Tuning an antibody against RaiA

The target is RaiA, a ribosome-associated translation inhibitor from a Lentisphaerota bacterium. The site spans two helical stretches and nearby loops, and the binder is an antibody Fv with a heavy chain (HC) and a light chain (LC). All structures and outcomes here are computed, not measured.

Target: MSIEITARHAKIHDRLQDYARGKADGLCLDFPKIENVHVILEFERHVYRAQVVVQSKGAQVVGVGEHEENVVTAIDEAMEKATRQLRKQREKRVEARHGA

Starting antibody: VH: EVQLQESGPSLVKPSQTLSLTCSVTGDSVTSGSSSWIRKFPGNKLEYMGYIKSKGGTLYHPSLKSRISITRDTSKNQYYLQLNSVTTEDTATYYCARRALAYWGQGTSVTVSS VL: DIVLTQSPATLSVTPGDSVSLSCRASQSIVIVLHWYQQKSHESPRLLIKYASILESGIPSRFSGSGSGTDFTLSINSVETEDFGMYFCQQDRKSPKTFGGGTKLEIK

The predicted pose of the binder on its target:
């Protein structure tokens, strides 16, 4: 399991990258089958954008969040969307086992 | 260089509508959020709300029934309208942009009969 | 609403002193706490974002720390131009709220 944070703008300081890493750590604890989490942080056209790419065996989910003022809000939104997709995948695996 | 300047009346009677203009130069009102903040006598600051770059708004819950923030992108201006004012709305009003990184000089508004 | 409580209300110092100003939040705001300075007859000026990130153009004698509910603004060796009001502001939860301010004044 690995976590990578990519910051594509000087305004995205280390403290904000540390916040993203903490959220990614929490995601890996909640979903032990995760193999890799890559968080990409950008600031373009005056908008903060966070993209969370989660790799699990045989599956990938992507969560995206944006906010004009607050990169922490963008990160939270991206993580929430990724979490929602991971929950759906886990629910599908449970349903598949019961539907046999 | 980004500059913001508030304009509008300095005196408004109770029950009337307060209308203020923020004129923006060196930046486009569509390139980020545009906010209004007020400072009451006694140095209390209140965030009133904002208009997003794409036009959506978010208002302080206590003001939601009587506040409106709008803009005119062709004039590069945005506006505050506060209905049904009382003496409790007496304050210095500021416009601010880019997560409150840029502020106007402020305009003093007194609500008095 | 998240309440920010600043202390002390007034801090009287001599230029050259080092000072710390406190801001406490009524619930966790993680790191989403910003500091502003307002001098007499001026508009507020952003000093620090996200508890500890110094805004461009702000002197390095200013620094910030904290997370969760407890935050500190520090000024190392106060200069005469530093006297005025200091406000903290949170942006973790809507509505955005400000602290009541700390007045930094000359002794």
């Amino acid at each position: 399991m690995s976590i990578e944070i990519t910051a594509r703008h000087a305004k995205i300081h280390d403290r904000l990258q540390d916040y993203a890493r903490g959220k990614a750590d929490g995601l890996c604890l909640d979903f032990p089958k995760i193999e890799n989490v890559h968080v990409i942080l950008e600031f373009e056209r005056h908008v903060y954008r966070a993209q969370v790419v989660v790799q699990s065996k045989g599956a990938q989910v992507v969560g995206v969040g944006e906010h004009e003022e607050n990169v922490v809000t963008a990160i939270d939104e991206a993580m929430e969307k990724a979490t929602r997709q991971l929950r759906k995948q886990r629910e599908k695996r449970v349903e598949a086992r019961h539907g046999a | 260089e980004v500059q913001l300047q508030e304009s509008g009346p300095s005196l408004v009677k109770p029950s009337q509508t307060l209308s203020l203009t923020c004129s923006v130069t060196g930046d486009s009102v569509t390139s980020g959020s545009s906010s209004w903040i007020r400072k009451f006598p006694g140095n209390k600051l209140e965030y009133m709300g904002y208009i997003k770059s794409k036009g959506g708004t978010l208002y302080h819950p206590s003001l939601k029934s009587r506040i409106s923030i709008t803009r005119d992108t062709s004039k590069n201006q945005y506006y505050l309208q506060l209905n049904s004012v009382t003496t409790e709305d007496t304050a210095t009003y500021y416009c601010a942009r880019r997560a409150l990184a840029y502020w106007g000089q402020g305009t003093s508004v007194t609500v008095s009969s | 609403d998240i309440v920010l409580t600043q202390s002390p209300a007034t801090l009287s110092v001599t230029p050259g002193d080092s000072v710390s100003l406190s801001c406490r939040a009524s619930q966790s705001i993680v790191i989403v706490l910003h500091w502003y300075q307002q001098k007499s007859h001026e508009s507020p000026r952003l000093l620090i974002k996200y508890a500890s990130i110094l805004e461009s153009g702000i002197p390095s004698r200013f620094s910030g720390s904290g997370s969760g509910t407890d935050f500190t603004l520090s000024i190392n060796s106060v200069e005469t131009e530093d006297f005025g009001m200091y406000f903290c502001q949170q942006d973790r939860k809507s509505p955005k709220t400000f602290g009541g301010g700390t007045k930094l004044e000359i002794k």

Numbering is sequential along each chain, and residues without an HC or LC label are the target's. The helices contribute R15, L16, Y19, V71, V72, T73 and D76, while the loops supply H13, H46, E68, E69 and N70. Each variant is compared with the parent sequence, the best design so far.

Variant 1. Where LC V32→S is made, predicted affinity climbs. This CDR-L1 valine packs against V72, whereas serine hydrogen-bonds to N70. Nearby, LC Y50 trades its hydrogen bond to N70 for packing and gains one to the E69 backbone. A small polar group seems to suit the spot beside the asparagine, and the swap is kept.

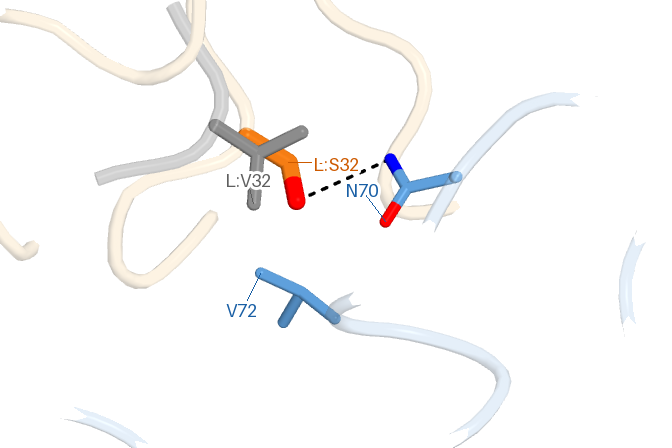
LC V32→S with target N70 and V72; in the close-ups, old side chains are gray, new ones orange and target residues blue. Only one of the repeated predictions is pictured each time, with dashes for its possible hydrogen bonds; the text follows the consensus of the predictions, so the two can differ.

Variant 2. LC A51→E/R92→I: predicted binding is up on the parent sequence. Alanine makes no steady contact from CDR-L2, but glutamate forms a salt bridge with R15. In CDR-L3, the arginine's salt bridge to D76 gives way to an isoleucine that only grazes N70, V72, T73 and D76. The new charge pair may outweigh the lost one, though neither swap is tested alone. Both carry forward.

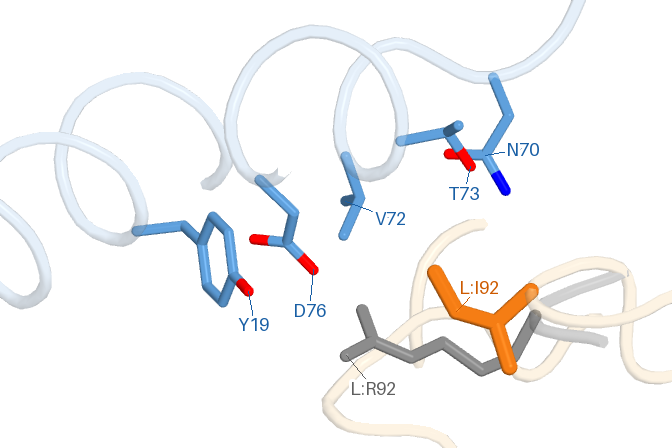
LC R92→I with target Y19, N70, V72, T73 and D76.

Variant 3. Grafting HC L100→M onto the parent sequence leaves its modelled grip about the same. Neither side chain makes steady contact from this CDR-H3 position, so the parent stays.

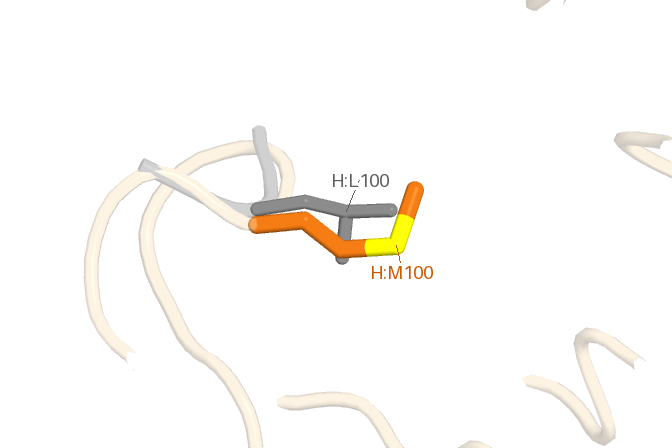
HC L100→M, with no target residue close enough to draw.

Variant 4. With HC S53→R/LC Y50→S/LC I53→D, predicted affinity falls sharply and the pose shifts. In CDR-H2, arginine turns a hydrogen bond with E68 into a salt bridge. In CDR-L2, however, the tyrosine's packing on L16, N70, V71 and V72 disappears, along with its hydrogen bonds to the E69 and V71 backbone. Serine merely brushes H13, and aspartate keeps H13 but loses R15 and L16. Uncovering this largely greasy patch probably costs more than the salt bridge returns.

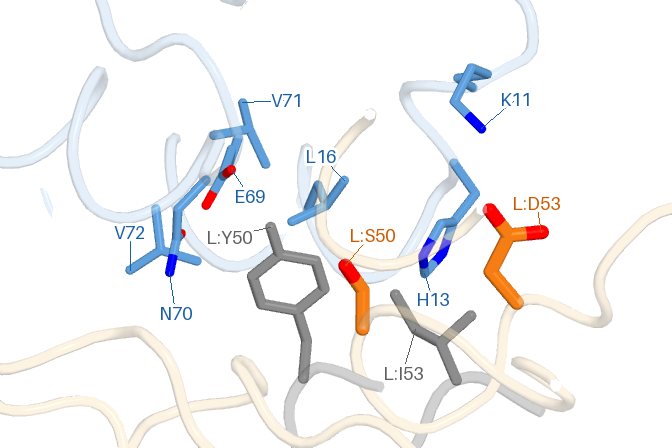
LC Y50→S/I53→D with target residues including H13, L16, V71 and V72.

Variant 5. HC S33→V: predicted binding is roughly flat. The CDR-H1 serine hydrogen-bonds to E69 and packs against it, while valine simply packs on E68 and E69. HC R98 also gains a hydrogen bond to H46. The gains may offset the loss, and the parent is retained.

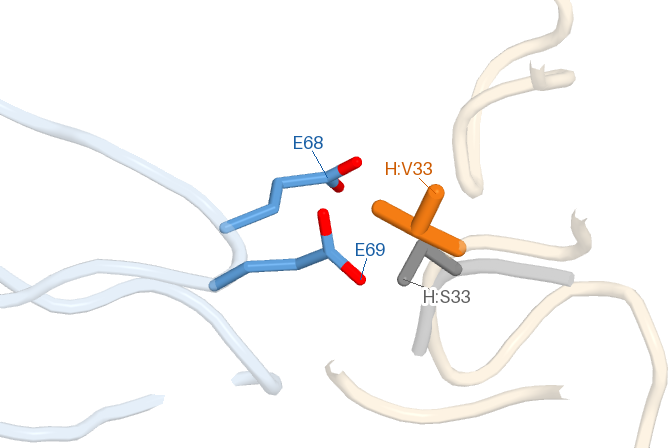
HC S33→V with target E68 and E69.

Variant 6. Adding HC S31→L/LC V30→T/LC I53→V improves the predicted grip. The CDR-H1 serine packs on H46 and hydrogen-bonds to it through the backbone, while leucine hardly reaches it. Threonine in CDR-L1 keeps valine's packing on Y19, and the shorter LC V53 holds H13 and R15 but releases L16. These contacts do not explain the gain. All three swaps join the parent sequence.

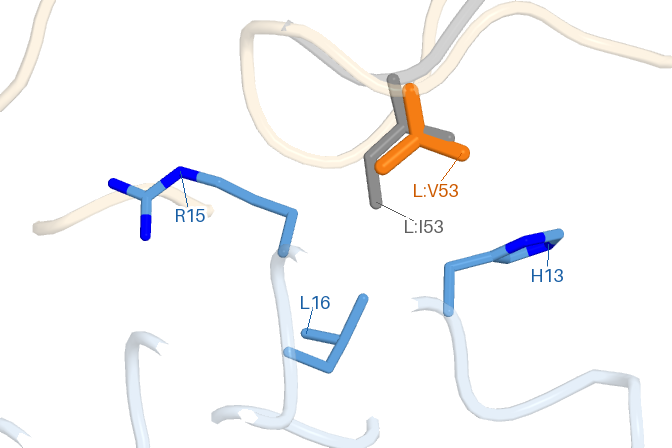
LC I53→V with target H13, R15 and L16.

Variant 7. Where HC A101→E/LC S32→V is made, predicted affinity drops steeply. Glutamate gives an idle CDR-H3 position a salt bridge to K11, but restoring valine trades the N70 hydrogen bond for packing on V72. LC D91 also loses a hydrogen bond to N70, and LC Y50 stops packing on V71. Together with variant 1, this points to the serine's value, although the glutamate may share the blame.

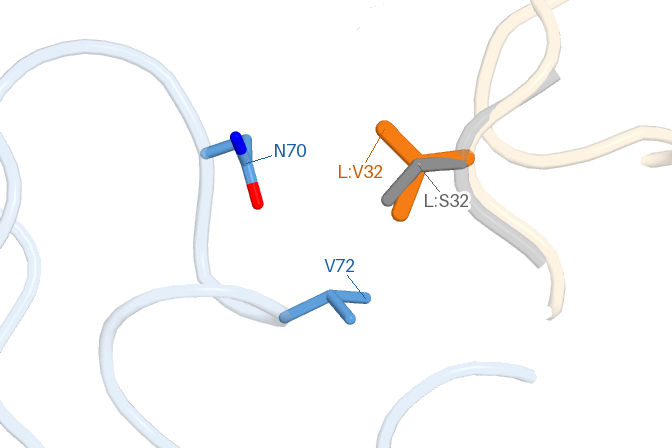
LC S32→V with target N70 and V72.

Variant 8. HC G32→T/LC D91→R: predicted binding is down. Threonine packs on H46, which the CDR-H1 glycine only skims, and neighbouring HC S33 switches its hydrogen bond from E69 to E68. In CDR-L3, arginine keeps the backbone hydrogen bond to N70 but loses the one from aspartate's side chain. Either disturbance could account for the decline.

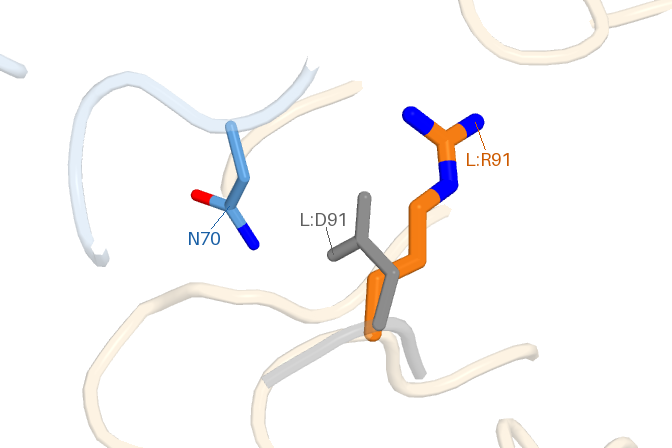
LC D91→R with target N70.

Variant 9. Grafting HC L31→K/LC I31→V/LC Y50→M onto the parent greatly loosens its modelled grip. Lysine packs on H46, which leucine just brushes. Valine in CDR-L1 keeps Y19 but no longer reaches R15 or V72. Methionine packs on L16, N70 and V72, yet loses V71 and the hydrogen bonds to the target backbone. A greasy side chain alone may be a poor substitute for tyrosine's ring and hydroxyl.

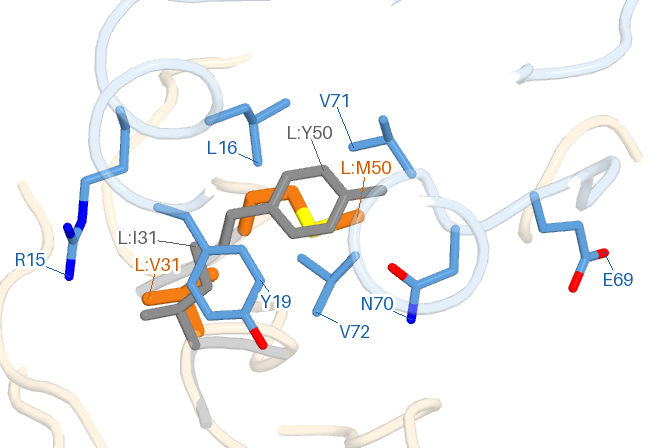
LC Y50→M/I31→V with target residues including R15, L16, Y19, V71 and V72.

Variant 10. With LC I31→W/Y50→M/K96→R, predicted affinity plunges. The model cannot place the antibody reliably, so there are no new contacts to read. In the parent, LC I31 nestles against R15, Y19 and V72, LC Y50 covers the adjoining patch, and LC K96 in CDR-L3 pairs with E69. Tryptophan may be too bulky, and the tyrosine is gone again, but the effects cannot be separated.

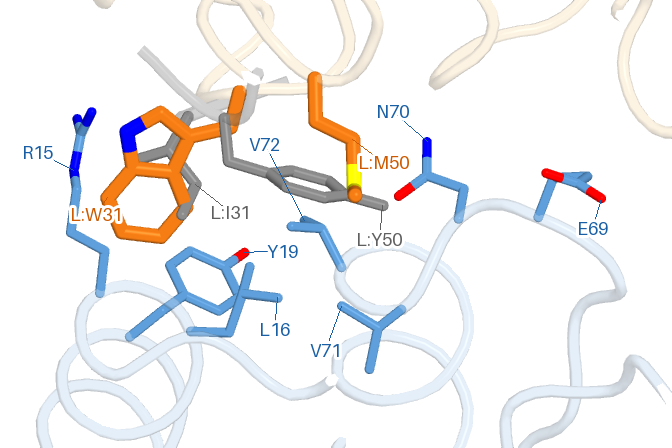
LC Y50→M/I31→W with target residues including R15, L16, Y19, V71 and V72.

Variant 11. HC T30→A: predicted binding is essentially level. This CDR-H1 position has no lasting contact with the target before or after, and the swap is not kept.

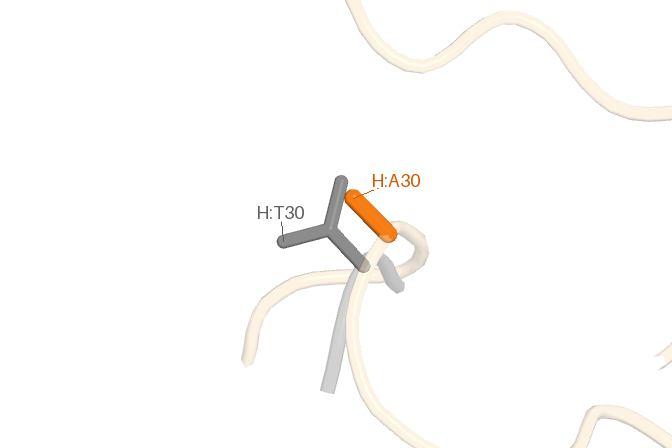
HC T30→A, with no target residue near enough to show.

Variant 12. Putting LC V53→I/D91→S into the parent loosens its predicted grip. Isoleucine regains L16 alongside H13 and R15, and serine preserves aspartate's hydrogen bonding to N70. The contacts offer no clear cause, though the result fits a preference for the smaller valine, the charged aspartate, or both.

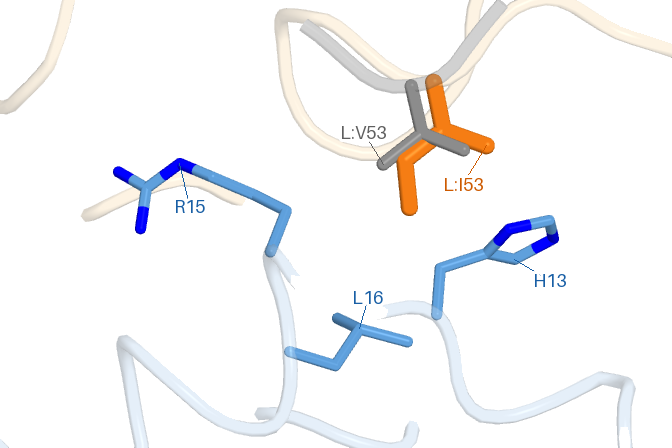
LC V53→I with target H13, R15 and L16.

Variant 13. Where HC G32→N is made, predicted affinity is about preserved. Like glycine, asparagine only skims H46 and E68. HC R98 ends up near the like-charged K11 at no evident cost, and the parent stands.

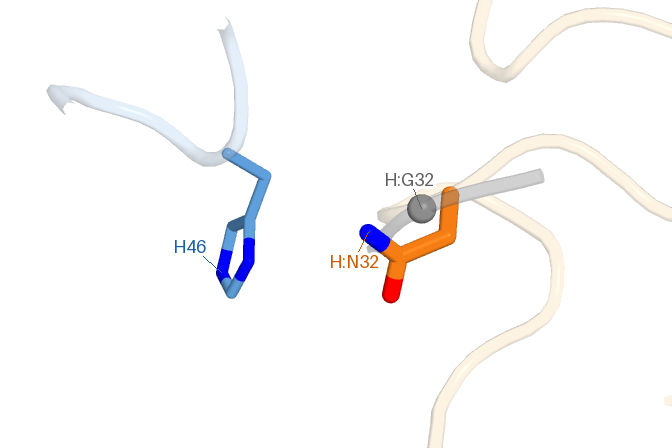
HC G32→N with target H46.

Variant 14. LC D91→Q/K96→A: predicted binding is far down. The longer glutamine gives up aspartate's hydrogen bonds to N70 and only grazes E69 and N70. Alanine removes the salt bridge to E69 and offers no steady contact in return. CDR-L3 thus loses its polar hold on this loop, the likely cause of the fall.

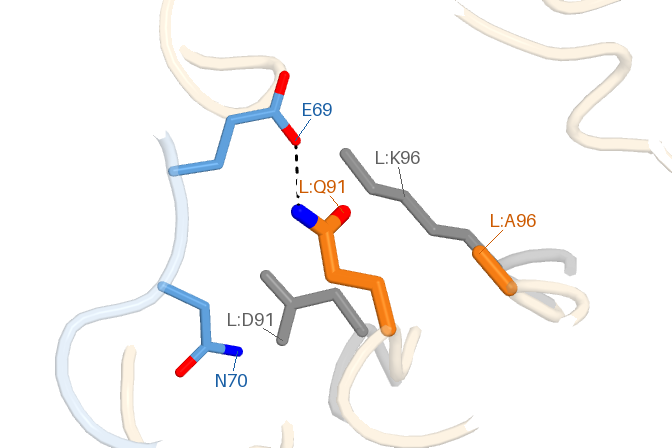
LC D91→Q/K96→A with target E69 and N70.

Variant 15. Grafting HC S53→A/LC T30→Y/LC I92→Y onto the parent markedly loosens its modelled grip. Alanine retains the backbone hydrogen bond to E68 but loses the hydroxyl's. LC Y30 packs on Y19 as threonine does, and LC Y92 keeps the parent isoleucine's packing on V72 while adding a hydrogen bond to D76. The missing hydroxyl or the bulk of the rings may be responsible, but the contacts do not settle it.

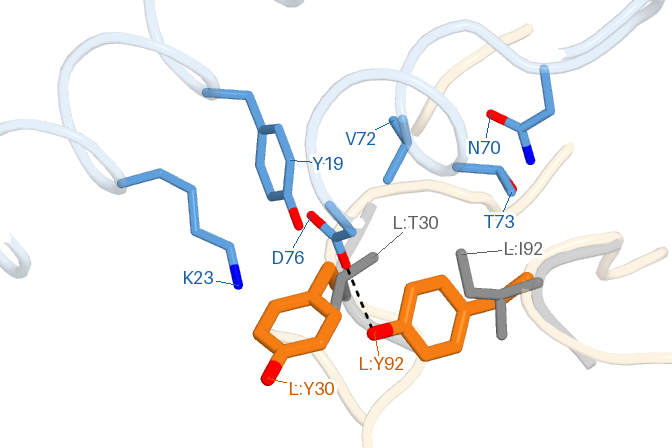
LC I92→Y/T30→Y with target residues including Y19, V72 and D76.

The best design is variant 6, which carries HC S31→L and LC V30→T/V32→S/A51→E/I53→V/R92→I. It is predicted to bind far better than the starting antibody, with a confidently modelled interface.

Final antibody: VH: EVQLQESGPSLVKPSQTLSLTCSVTGDSVTLGSSSWIRKFPGNKLEYMGYIKSKGGTLYHPSLKSRISITRDTSKNQYYLQLNSVTTEDTATYYCARRALAYWGQGTSVTVSS VL: DIVLTQSPATLSVTPGDSVSLSCRASQSITISLHWYQQKSHESPRLLIKYESVLESGIPSRFSGSGSGTDFTLSINSVETEDFGMYFCQQDIKSPKTFGGGTKLEIK

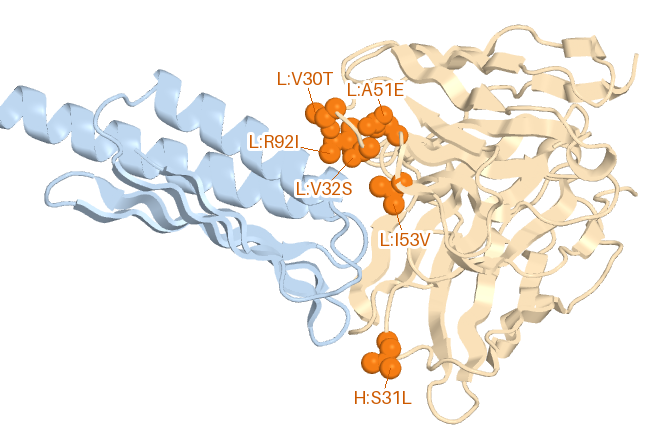
The final complex, with the target pale blue, the binder pale orange and side chains that differ from the start as orange spheres.

So what does RaiA want? On the helices, the predictions favor close hydrophobic packing, with tyrosine at LC 50 covering L16, V71 and V72 while hydrogen-bonding to the target backbone. Around it sit isoleucine at LC 31 against R15, Y19 and V72, modest side chains at LC 30, 53 and 92, and glutamate at LC 51 to pair with R15.

On the E68–N70 loop, they favor polar partners: serine at LC 32 and aspartate at LC 91 for N70, lysine at LC 96 for E69, and serine at HC 53 for E68. Only the LC 32 preference comes from an isolated swap, so the others are less certain. HC 30, 32, 33 and 100 each tolerate the single swap tried there.

The predictions argue against replacing LC Y50 or D91, crowding the helices with extra aromatic rings, or giving up established contacts for a new salt bridge elsewhere.